# A minibinder against a bacterial ferritin-like protein

A leucine lies among lysines and glutamines on the helical surface of this target, a bacterial ferritin-like domain-containing protein, forming a small greasy patch in largely polar surroundings. Facing it is an 88-residue minibinder. All structures and outcomes described here are computed, and none has been measured.

Target sequence: MKSMEDLFLHGLQDIYMAEKRILQNLPKMAKKVQTSELKQALERHQTETQQQVQRLEEVFKMIGQKPKGIECKAIDGIIGEAQDMMQEIEDEDVRDAAILADAQAVEHYEITRYGTLTAWAKELGHDDAAALLHQTLEEEKRTDEMLSKMAKQKVNKAAA

Starting binder: GLSKAMEAEYFDLIAEANEEEFDVLIEMRRIINAIDEKNKGEAYFKRLDEASADIEKKFKDLGHEDLRKFAAEAFADARKEYIKRMAQ

Modelled complex:
């Protein structure tokens, strides 16, 4: 890699793979969750994530590139820990608290990446791409805020 | 769109898909949604049949017969959901 344009493309390819891995993990998390509000939130986020994958494909088109993912070690690690916790925790209330925490770790990874990609897109003059990336950033922030509220008001209390 | 039952099966298949399967499943869902948004009446049915044939061919070419059958079922489900909306 030699340019900011190369770095931006690499970052898009990384988050594209991450979104695919997240979309594959969300149904597994939703099936393990007992709290109905958390289950519904994860199911709604499945649909959002589906749309976010498609939105990234539009971003690739805007910059004249074919959609292609590269290995995202960070997301693989976060998802791997989440899957381990889902298997190791027997108590349903404690497991829901762990799943919620894992979902937030995923959201914060995405918030970090989309914030960075939005800023790079703007600096590079890819304003249409920046607008789409910002839309996803705001969606992930809203999901994180909703999960934090649910943790404080219900899920963590039930587990304590 | 798809019925709730078919949508749940779709996400189950997404969860276990390899990269090639995932890409065609995502394309299938994008196309069904686009047809719902842009087409009515005879145009809807014509576009849906064309899309079903195209997606089924992609799965067949990849050697994924179970997913080809699922795609046929998903397009049939979308057709039924459209007909229900027309009858209301």
């Amino acid at each position: 890699m030699k340019s900011m344009e190369d770095l931006f493309l690499h970052g898009l390819q990384d988050i594209y793979m991450a979104e695919k891995r997240i979309l594959q993990n969300l149904p597994k998390m939703a099936k393990k969750v007992q709290t109905s509000e958390l289950k519904q939130a994860l199911e709604r986020h499945q649909t959002e994530t589906q749309q976010q994958v498609q939105r990234l494909e539009e971003v690739f088109k805007m910059i004249g590139q074919k959609p292609k993912g590269i290995e995202c070690k960070a997301i693989d690690g976060i998802i791997g820990e989440a899957q381990d916790m889902m298997q190791e925790i027997e108590d349903e209330d404690v497991r829901d608290a762990a799943i919620l925490a894992d979902a937030q770790a995923v959201e914060h990874y995405e918030i970090t990446r989309y914030g960075t990609l939005t800023a790079w897109a703007k600096e590079l003059g890819h304003d249409d791409a920046a607008a789409l990336l910002h839309q996803t950033l705001e969606e992930e922030k809203r999901t994180d805020e909703m999960l934090s509220k649910m943790a404080k008001q219900k899920v963590n209390k039930a587990a304590a | 769109g798809l019925s709730k039952a078919m949508e749940a099966e779709y996400f189950d298949l997404i969860a276990e898909a390899n990269e090639e399967e995932f890409d065609v499943l995502i394309e299938m869902r994008r196309i069904i949604n686009a047809i719902d948004e842009k087409n009515k009446g005879e145009a809807y049915f014509k576009r849906l049949d064309e899309a079903s044939a195209d997606i089924e061919k992609k799965f067949k070419d990849l050697g994924h017969e179970d997913l080809r059958k699922f795609a046929a079922e998903a397009f049939a489900d979308a057709r039924k959901e459209y007909i229900k909306r027309m009858a209301q």

That leucine is the target's Leu23, and at the start the binder's Phe11, Ile14 and Phe22 gather around it. The target's Gln24 hydrogen-bonds to the binder backbone at Ile14 and Ala17. Farther out, the binder's Asp12, Asp23 and Arg30 form salt bridges with the target's Lys31, Lys20 and Glu57, respectively.

In each round, a script makes substitutions in the parent sequence, the best design so far, and the variant is compared with that parent.

## Round 1: E16K + F22A + D23G

Relative to the parent, E16K + F22A + D23G is predicted to strongly disfavor complex formation. The variant cannot be placed reliably, so only the old contacts guide us. Phe22 covered the target's Lys20, Leu23 and Gln24, Asp23 paired with Lys20, and Glu16 grazed Lys28. Lost packing and less favorable charge could both contribute.

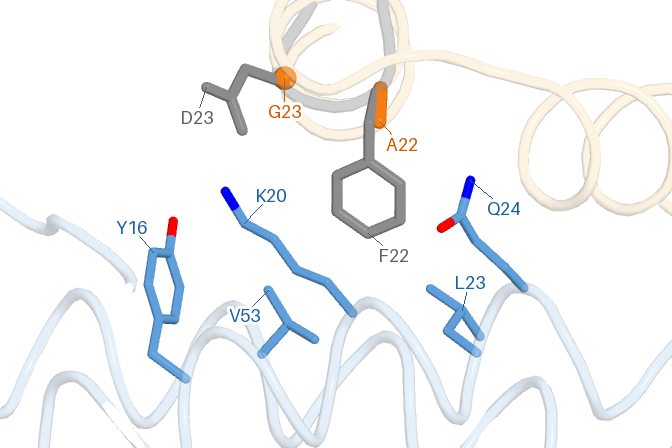
F22A and D23G, laid onto the parent's pose near the target's Lys20, Leu23 and Gln24, with old side chains gray, new ones orange and target residues blue. These views use one predicted model apiece and draw its polar contacts as dashes; the text goes by what most predictions agree on, which may be fewer bonds.

## Round 2: A17P

Taken on its own, A17P appears to disfavor binding severely, and the model finds no dependable pose. Ala17 sits in the loop between the binder's first two helices, its backbone hydrogen-bonded to the target's Gln24. Proline lacks an amide hydrogen and restricts the backbone, either of which could disturb that arrangement.

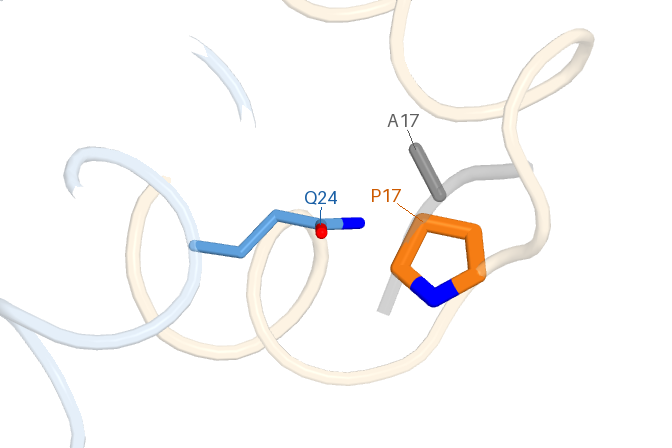
A17P beside the target's Gln24.

## Round 3: A15M + E16R + F22W

In this model, A15M + E16R + F22W leaves the binder far worse at binding, with its placement uncertain. Ala15 lay against the target's Pro27 and Lys28, Glu16 near Lys28, and Phe22 over Leu23 and its neighbors. All three replacements are larger, and arginine reverses a charge, so crowding and repulsion are both plausible.

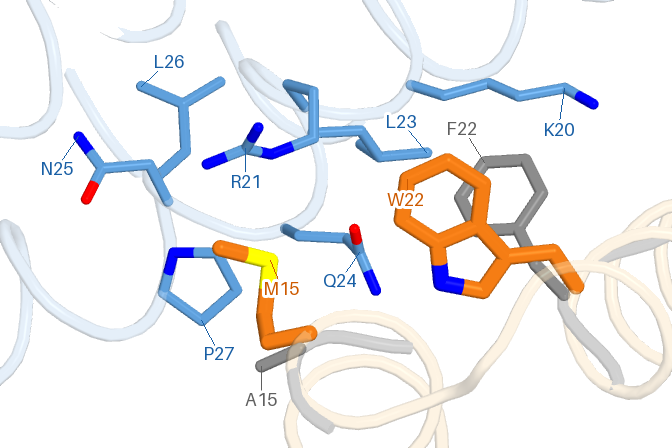
A15M and F22W, laid onto the parent's pose near the target's Lys20, Leu23, Gln24 and Pro27.

## Round 4: F22L

For F22L, the predicted call is improved binding. Leucine at this helix 2 position keeps contact with the target's Lys20 and Gln24 but gives up Leu23. Meanwhile the binder's Ile26, a turn along, gains Lys20, Leu23 and Val53. The smaller side chain probably lets the helix settle more snugly. F22L is carried forward.

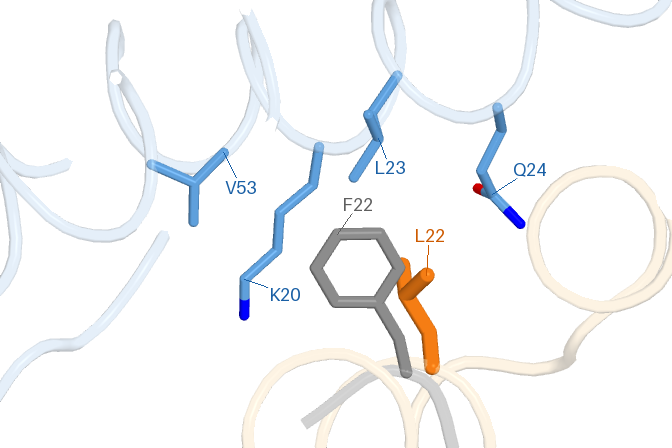
F22L with the target's Lys20, Leu23, Gln24 and Val53.

## Round 5: F11H

Against the new parent, F11H seems to disfavor the modelled complex. Phe11, on helix 1, now rests on the target's Pro27 and Gln46, and histidine reaches the same residues. The contacts alone do not explain the decline, though a smaller, more polar ring may gain less from burial.

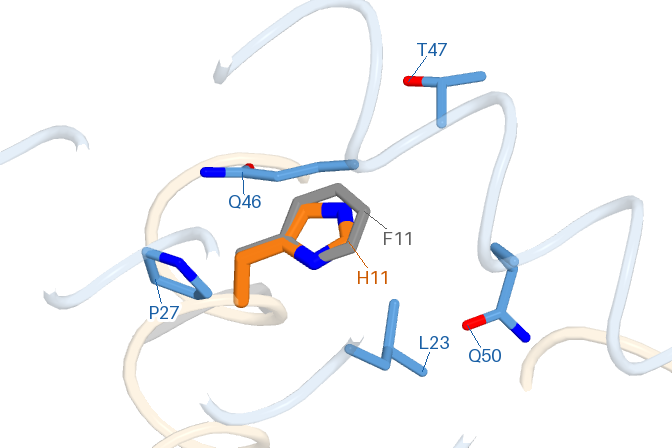
F11H with the target's Leu23, Pro27 and Gln46.

## Round 6: F11Y + I14M + A17G

Taken together, F11Y + I14M + A17G is predicted to disfavor binding heavily, and no trustworthy pose emerges. Tyrosine adds a hydroxyl to the ring by the target's Pro27, methionine replaces a branched side chain over Leu23, and glycine may loosen the loop at Gln24. Their effects cannot be separated.

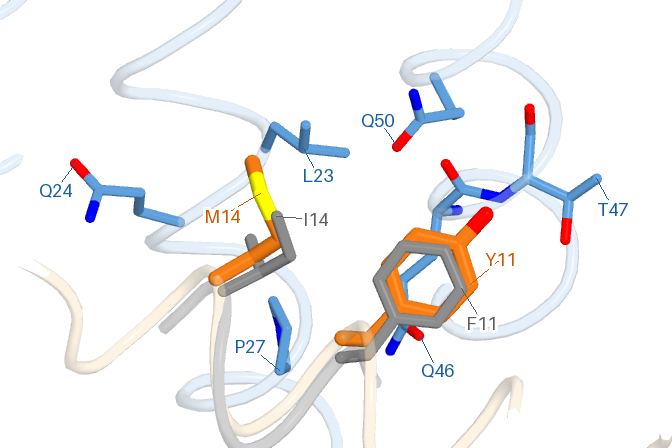
F11Y and I14M, laid onto the parent's pose near the target's Leu23, Gln24, Pro27 and Gln46.

## Round 7: F11L

In the model, F11L leaves the binder worse at binding. Leucine still meets the target's Pro27 and Gln46, but the binder's Tyr10 loses its hydrogen bond and packing with Gln50, and Ala15 leaves Pro27. A new salt bridge from Glu16 to the target's Lys28 does not compensate. With histidine also falling short, position 11 seems to want both the size and the hydrophobicity of phenylalanine.

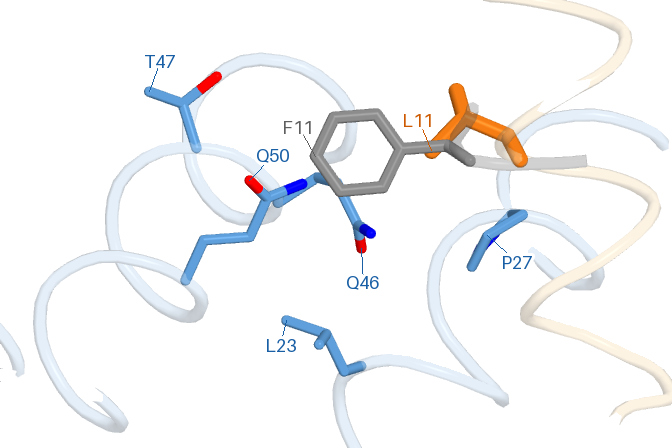
F11L with the target's Pro27, Gln46 and Gln50.

## Round 8: D12E + I14V + L22Q

The call on D12E + I14V + L22Q is much weaker predicted binding. Glu12 keeps the bridge to the target's Lys31, and Val14 keeps Leu23 and the backbone bond to Gln24, though it no longer packs against Gln24. Gln22 adds a hydrogen bond to the target backbone at Lys20, while Phe11 slips off Pro27. Partly burying a polar amide in place of leucine may cost more than the new bond returns, but that substitution is not isolated.

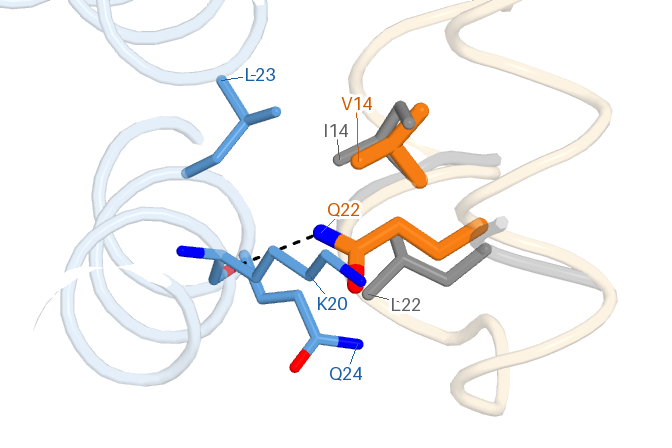
L22Q and I14V with the target's Lys20, Leu23 and Gln24.

## Round 9: D12A + I14L + E19K

Compared with the parent, D12A + I14L + E19K is expected to disfavor complex formation. Ala12 cannot bridge to the target's Lys31, Leu14 holds Leu23 but packs less against Gln24, and Lys19 finds no lasting partner where glutamate brushed Met17. The binder's Phe11 and Ile26 also lose Pro27 and Val53, respectively. Removing acids opposite a lysine-rich surface may be part of the cost.

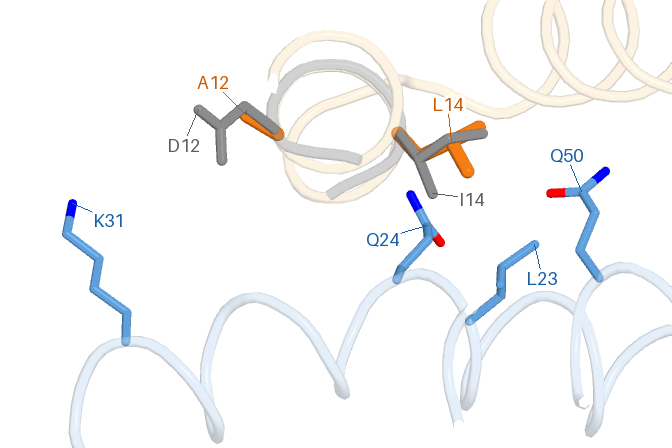
I14L and D12A with the target's Leu23, Gln24 and Lys31.

## Round 10: D23K

By itself, D23K appears to disfavor binding in the prediction. Asp23 on helix 2 paired with the target's Lys20, whereas lysine makes no stable contact, and the binder's Tyr10 also loses its packing against Gln50. The simplest reading is that Lys20 prefers an opposite charge here.

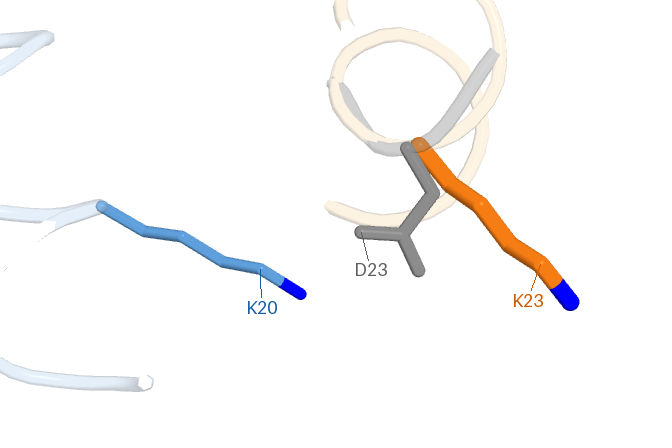
D23K beside the target's Lys20.

## Round 11: R29M + R30S + E56L

In this model, R29M + R30S + E56L leaves the binder better at binding. Met29 lies against the target's Gln50 as arginine did, Ser30 keeps Gln54 but gives up the salt bridge to Glu57, and position 56 on helix 3 stays clear of the target. Elsewhere, the binder's Glu19 gains a bridge to the target's Arg21. That pairing may help, but no single substitution can be credited. All three pass into the parent sequence.

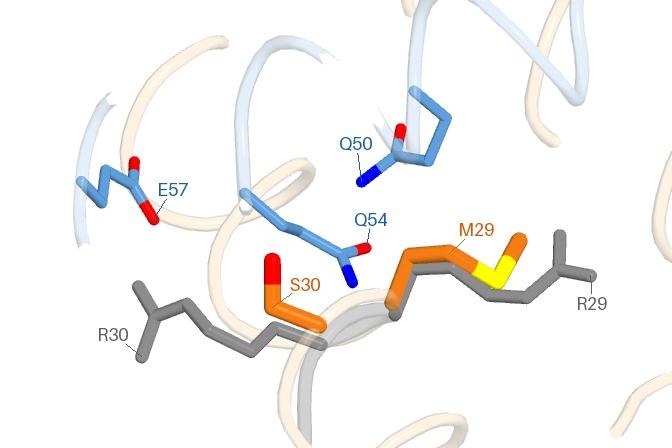
R30S and R29M with the target's Gln50, Gln54 and Glu57.

## Round 12: I26E

For I26E, the computed verdict is sharply weakened binding. Ile26 was packed against the target's Lys20 and Leu23. Glutamate gains a salt bridge to Lys20, a hydrogen bond to Gln50 and contact with Val53, but it abandons Leu23 and approaches the like-charged Glu57. The binder's Phe11 also loses Pro27. The new polar bonds probably cannot pay for repulsion and lost hydrophobic burial.

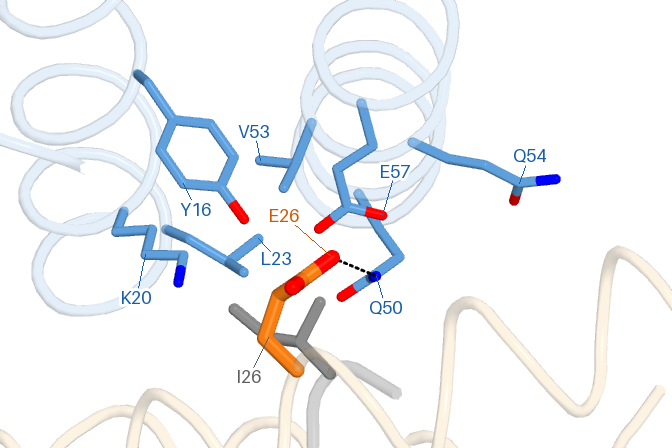
I26E with the target's Lys20, Leu23, Gln50, Val53 and Glu57.

## Round 13: L22W

Relative to the parent, L22W is predicted to disfavor the complex by a wide margin. Tryptophan touches the target's Lys20 and Gln24 just as leucine did, but the binder's Ile26 loses Lys20 and Leu23, and Glu19 loses Arg21. The large ring likely props helix 2 away from the surface, mirroring the gain when leucine replaced phenylalanine.

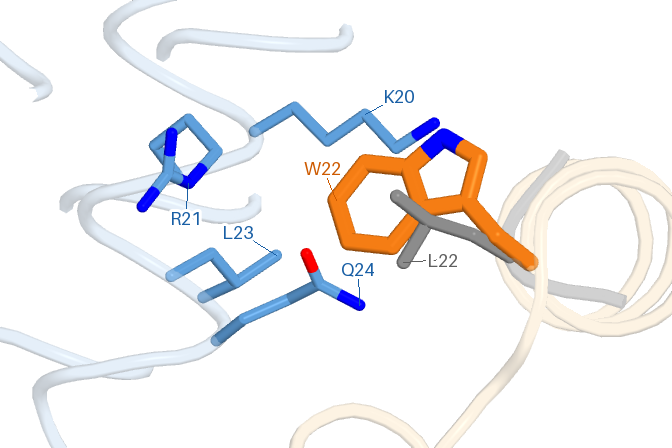
L22W with the target's Lys20, Arg21, Leu23 and Gln24.

## Round 14: F11I + D12A + I14Y

As a set, F11I + D12A + I14Y appears to disfavor modelled binding strongly. Ile11 keeps only Pro27 of the target's Leu23, Pro27 and Gln46, and Ala12 forfeits Lys31. Tyr14 extends to Pro27 and hydrogen-bonds to Gln46, but the binder's Ala15 lifts off Pro27 and Lys28. Glu16 gains a bridge to Lys28 while Glu19 loses Arg21. Redistributing bulk along helix 1 may spoil its seating.

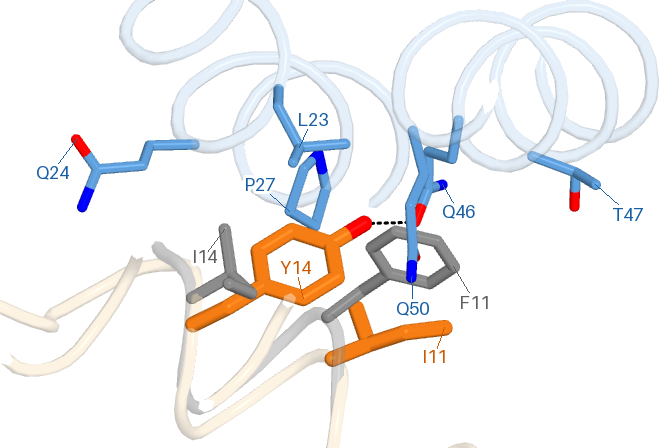
I14Y and F11I with the target's Leu23, Gln24, Pro27 and Gln46.

## Round 15: I14V + E19D + I31R

In the model, I14V + E19D + I31R leaves the binder better at binding. Val14 preserves isoleucine's contacts with the target's Leu23 and Gln24, Asp19 preserves the bridge to Arg21, and position 31 on helix 2 still makes no sustained contact. Phe11 loses Pro27, so the contacts do not account for the gain. All three are kept. Valine also featured in round 8, so its presence alone does not settle an outcome.

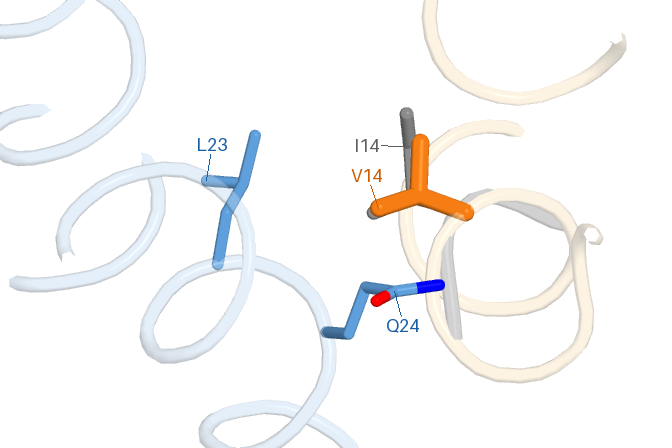
I14V with the target's Leu23 and Gln24.

## Round 16: S30Q

For S30Q, the predicted call is essentially unchanged binding. Glutamine stays against the target's Gln54 and adds a hydrogen bond to Glu57. However, the binder's Asn33 loses its bond to Gln54, Ile26 loses Lys20, and Phe11 trades Gln50 for Pro27. The changes seem to cancel, and the parent keeps Ser30.

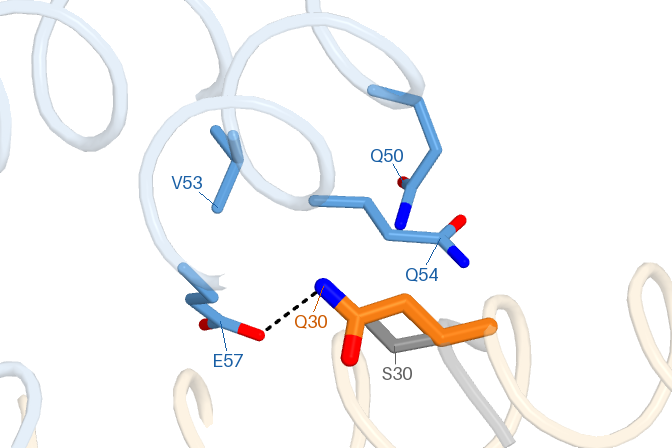
S30Q with the target's Gln54 and Glu57.

## Round 17: D12E + L22Q + M29Q

Against the parent, D12E + L22Q + M29Q is predicted to disfavor complex formation greatly. Glu12 now only skims the target's Lys31. Gln22 again bonds to the backbone of Lys20 but stops packing against that residue, while Gln29 stays on Gln50. New hydrogen bonds from the binder's Glu7 to Thr47 and Ser30 to Gln50 bring no rescue. D12E and L22Q also came together in round 8, so either could be responsible.

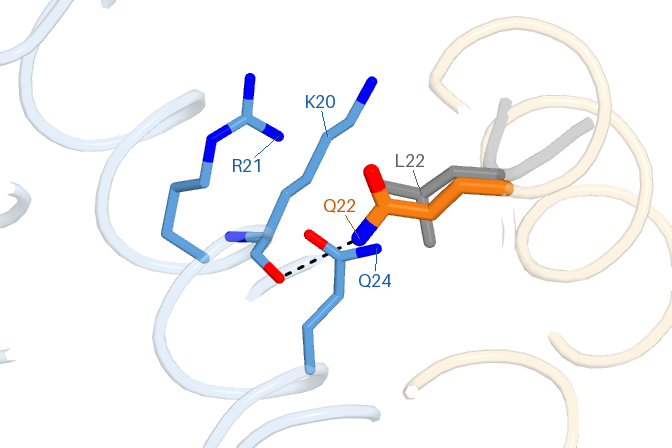
L22Q with the target's Lys20, Arg21 and Gln24.

## Round 18: A15H + D19Q + D23Q

In combination, A15H + D19Q + D23Q appears to disfavor binding severely, and the model cannot settle on a pose. The glutamines remove the acids that paired with the target's Arg21 and Lys20, and histidine puts a ring where alanine fitted against Pro27 and Lys28. Both lost charge pairing and crowding could contribute.

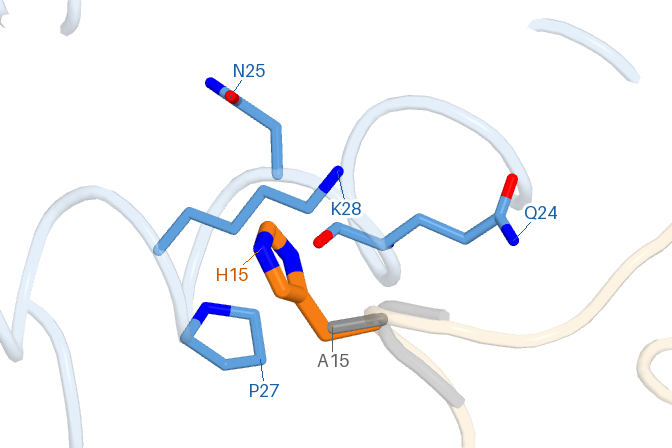
A15H, laid onto the parent's pose near the target's Gln24, Pro27 and Lys28.

## The final design

The best design is the round 15 variant, carrying I14V + E19D + F22L + R29M + R30S + I31R + E56L. It is predicted to bind far better than the starting design, with a confidently modelled interface.

Final binder: GLSKAMEAEYFDLVAEANDEELDVLIEMMSRINAIDEKNKGEAYFKRLDEASADILKKFKDLGHEDLRKFAAEAFADARKEYIKRMAQ

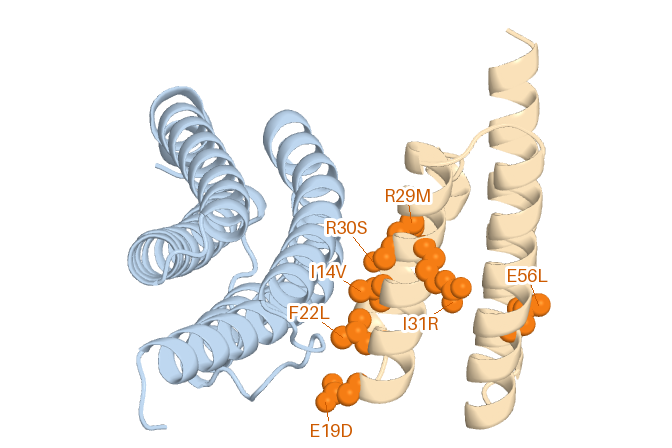
The final complex, with the target pale blue, the binder pale orange and side chains that differ from the start as orange spheres.

## What this target wants

The predictions favor closely fitted hydrophobic side chains around the target's Leu23, Lys20 and Gln24. On the binder, that means phenylalanine at 11, valine or isoleucine at 14, leucine at 22 and isoleucine at 26. Position 22 gives the clearest lesson in size: leucine outperforms both phenylalanine and tryptophan, apparently by letting Ile26 reach the surface.

They also favor keeping alanine at 17, whose backbone joins that of residue 14 in bonding to the target's Gln24. Alanine at 15 fits against Pro27 and Lys28, although larger residues there were tried only in combination.

Around this center, the favored design sets acids at binder positions 12, 19 and 23 against the target's Lys31, Arg21 and Lys20, with only position 23 tested alone. Tyr10 and Met29 meet the target's Gln50, while Ser30 and Asn33 meet Gln54. Position 30 accepts serine or glutamine, and a bridge to Glu57 seems dispensable.

The predictions argue against proline at 17, histidine or leucine at 11, a large ring at 22, a positive charge at 23 and an acid at 26. Extra polar bonds are unlikely to help if they come at the expense of the hydrophobic fit.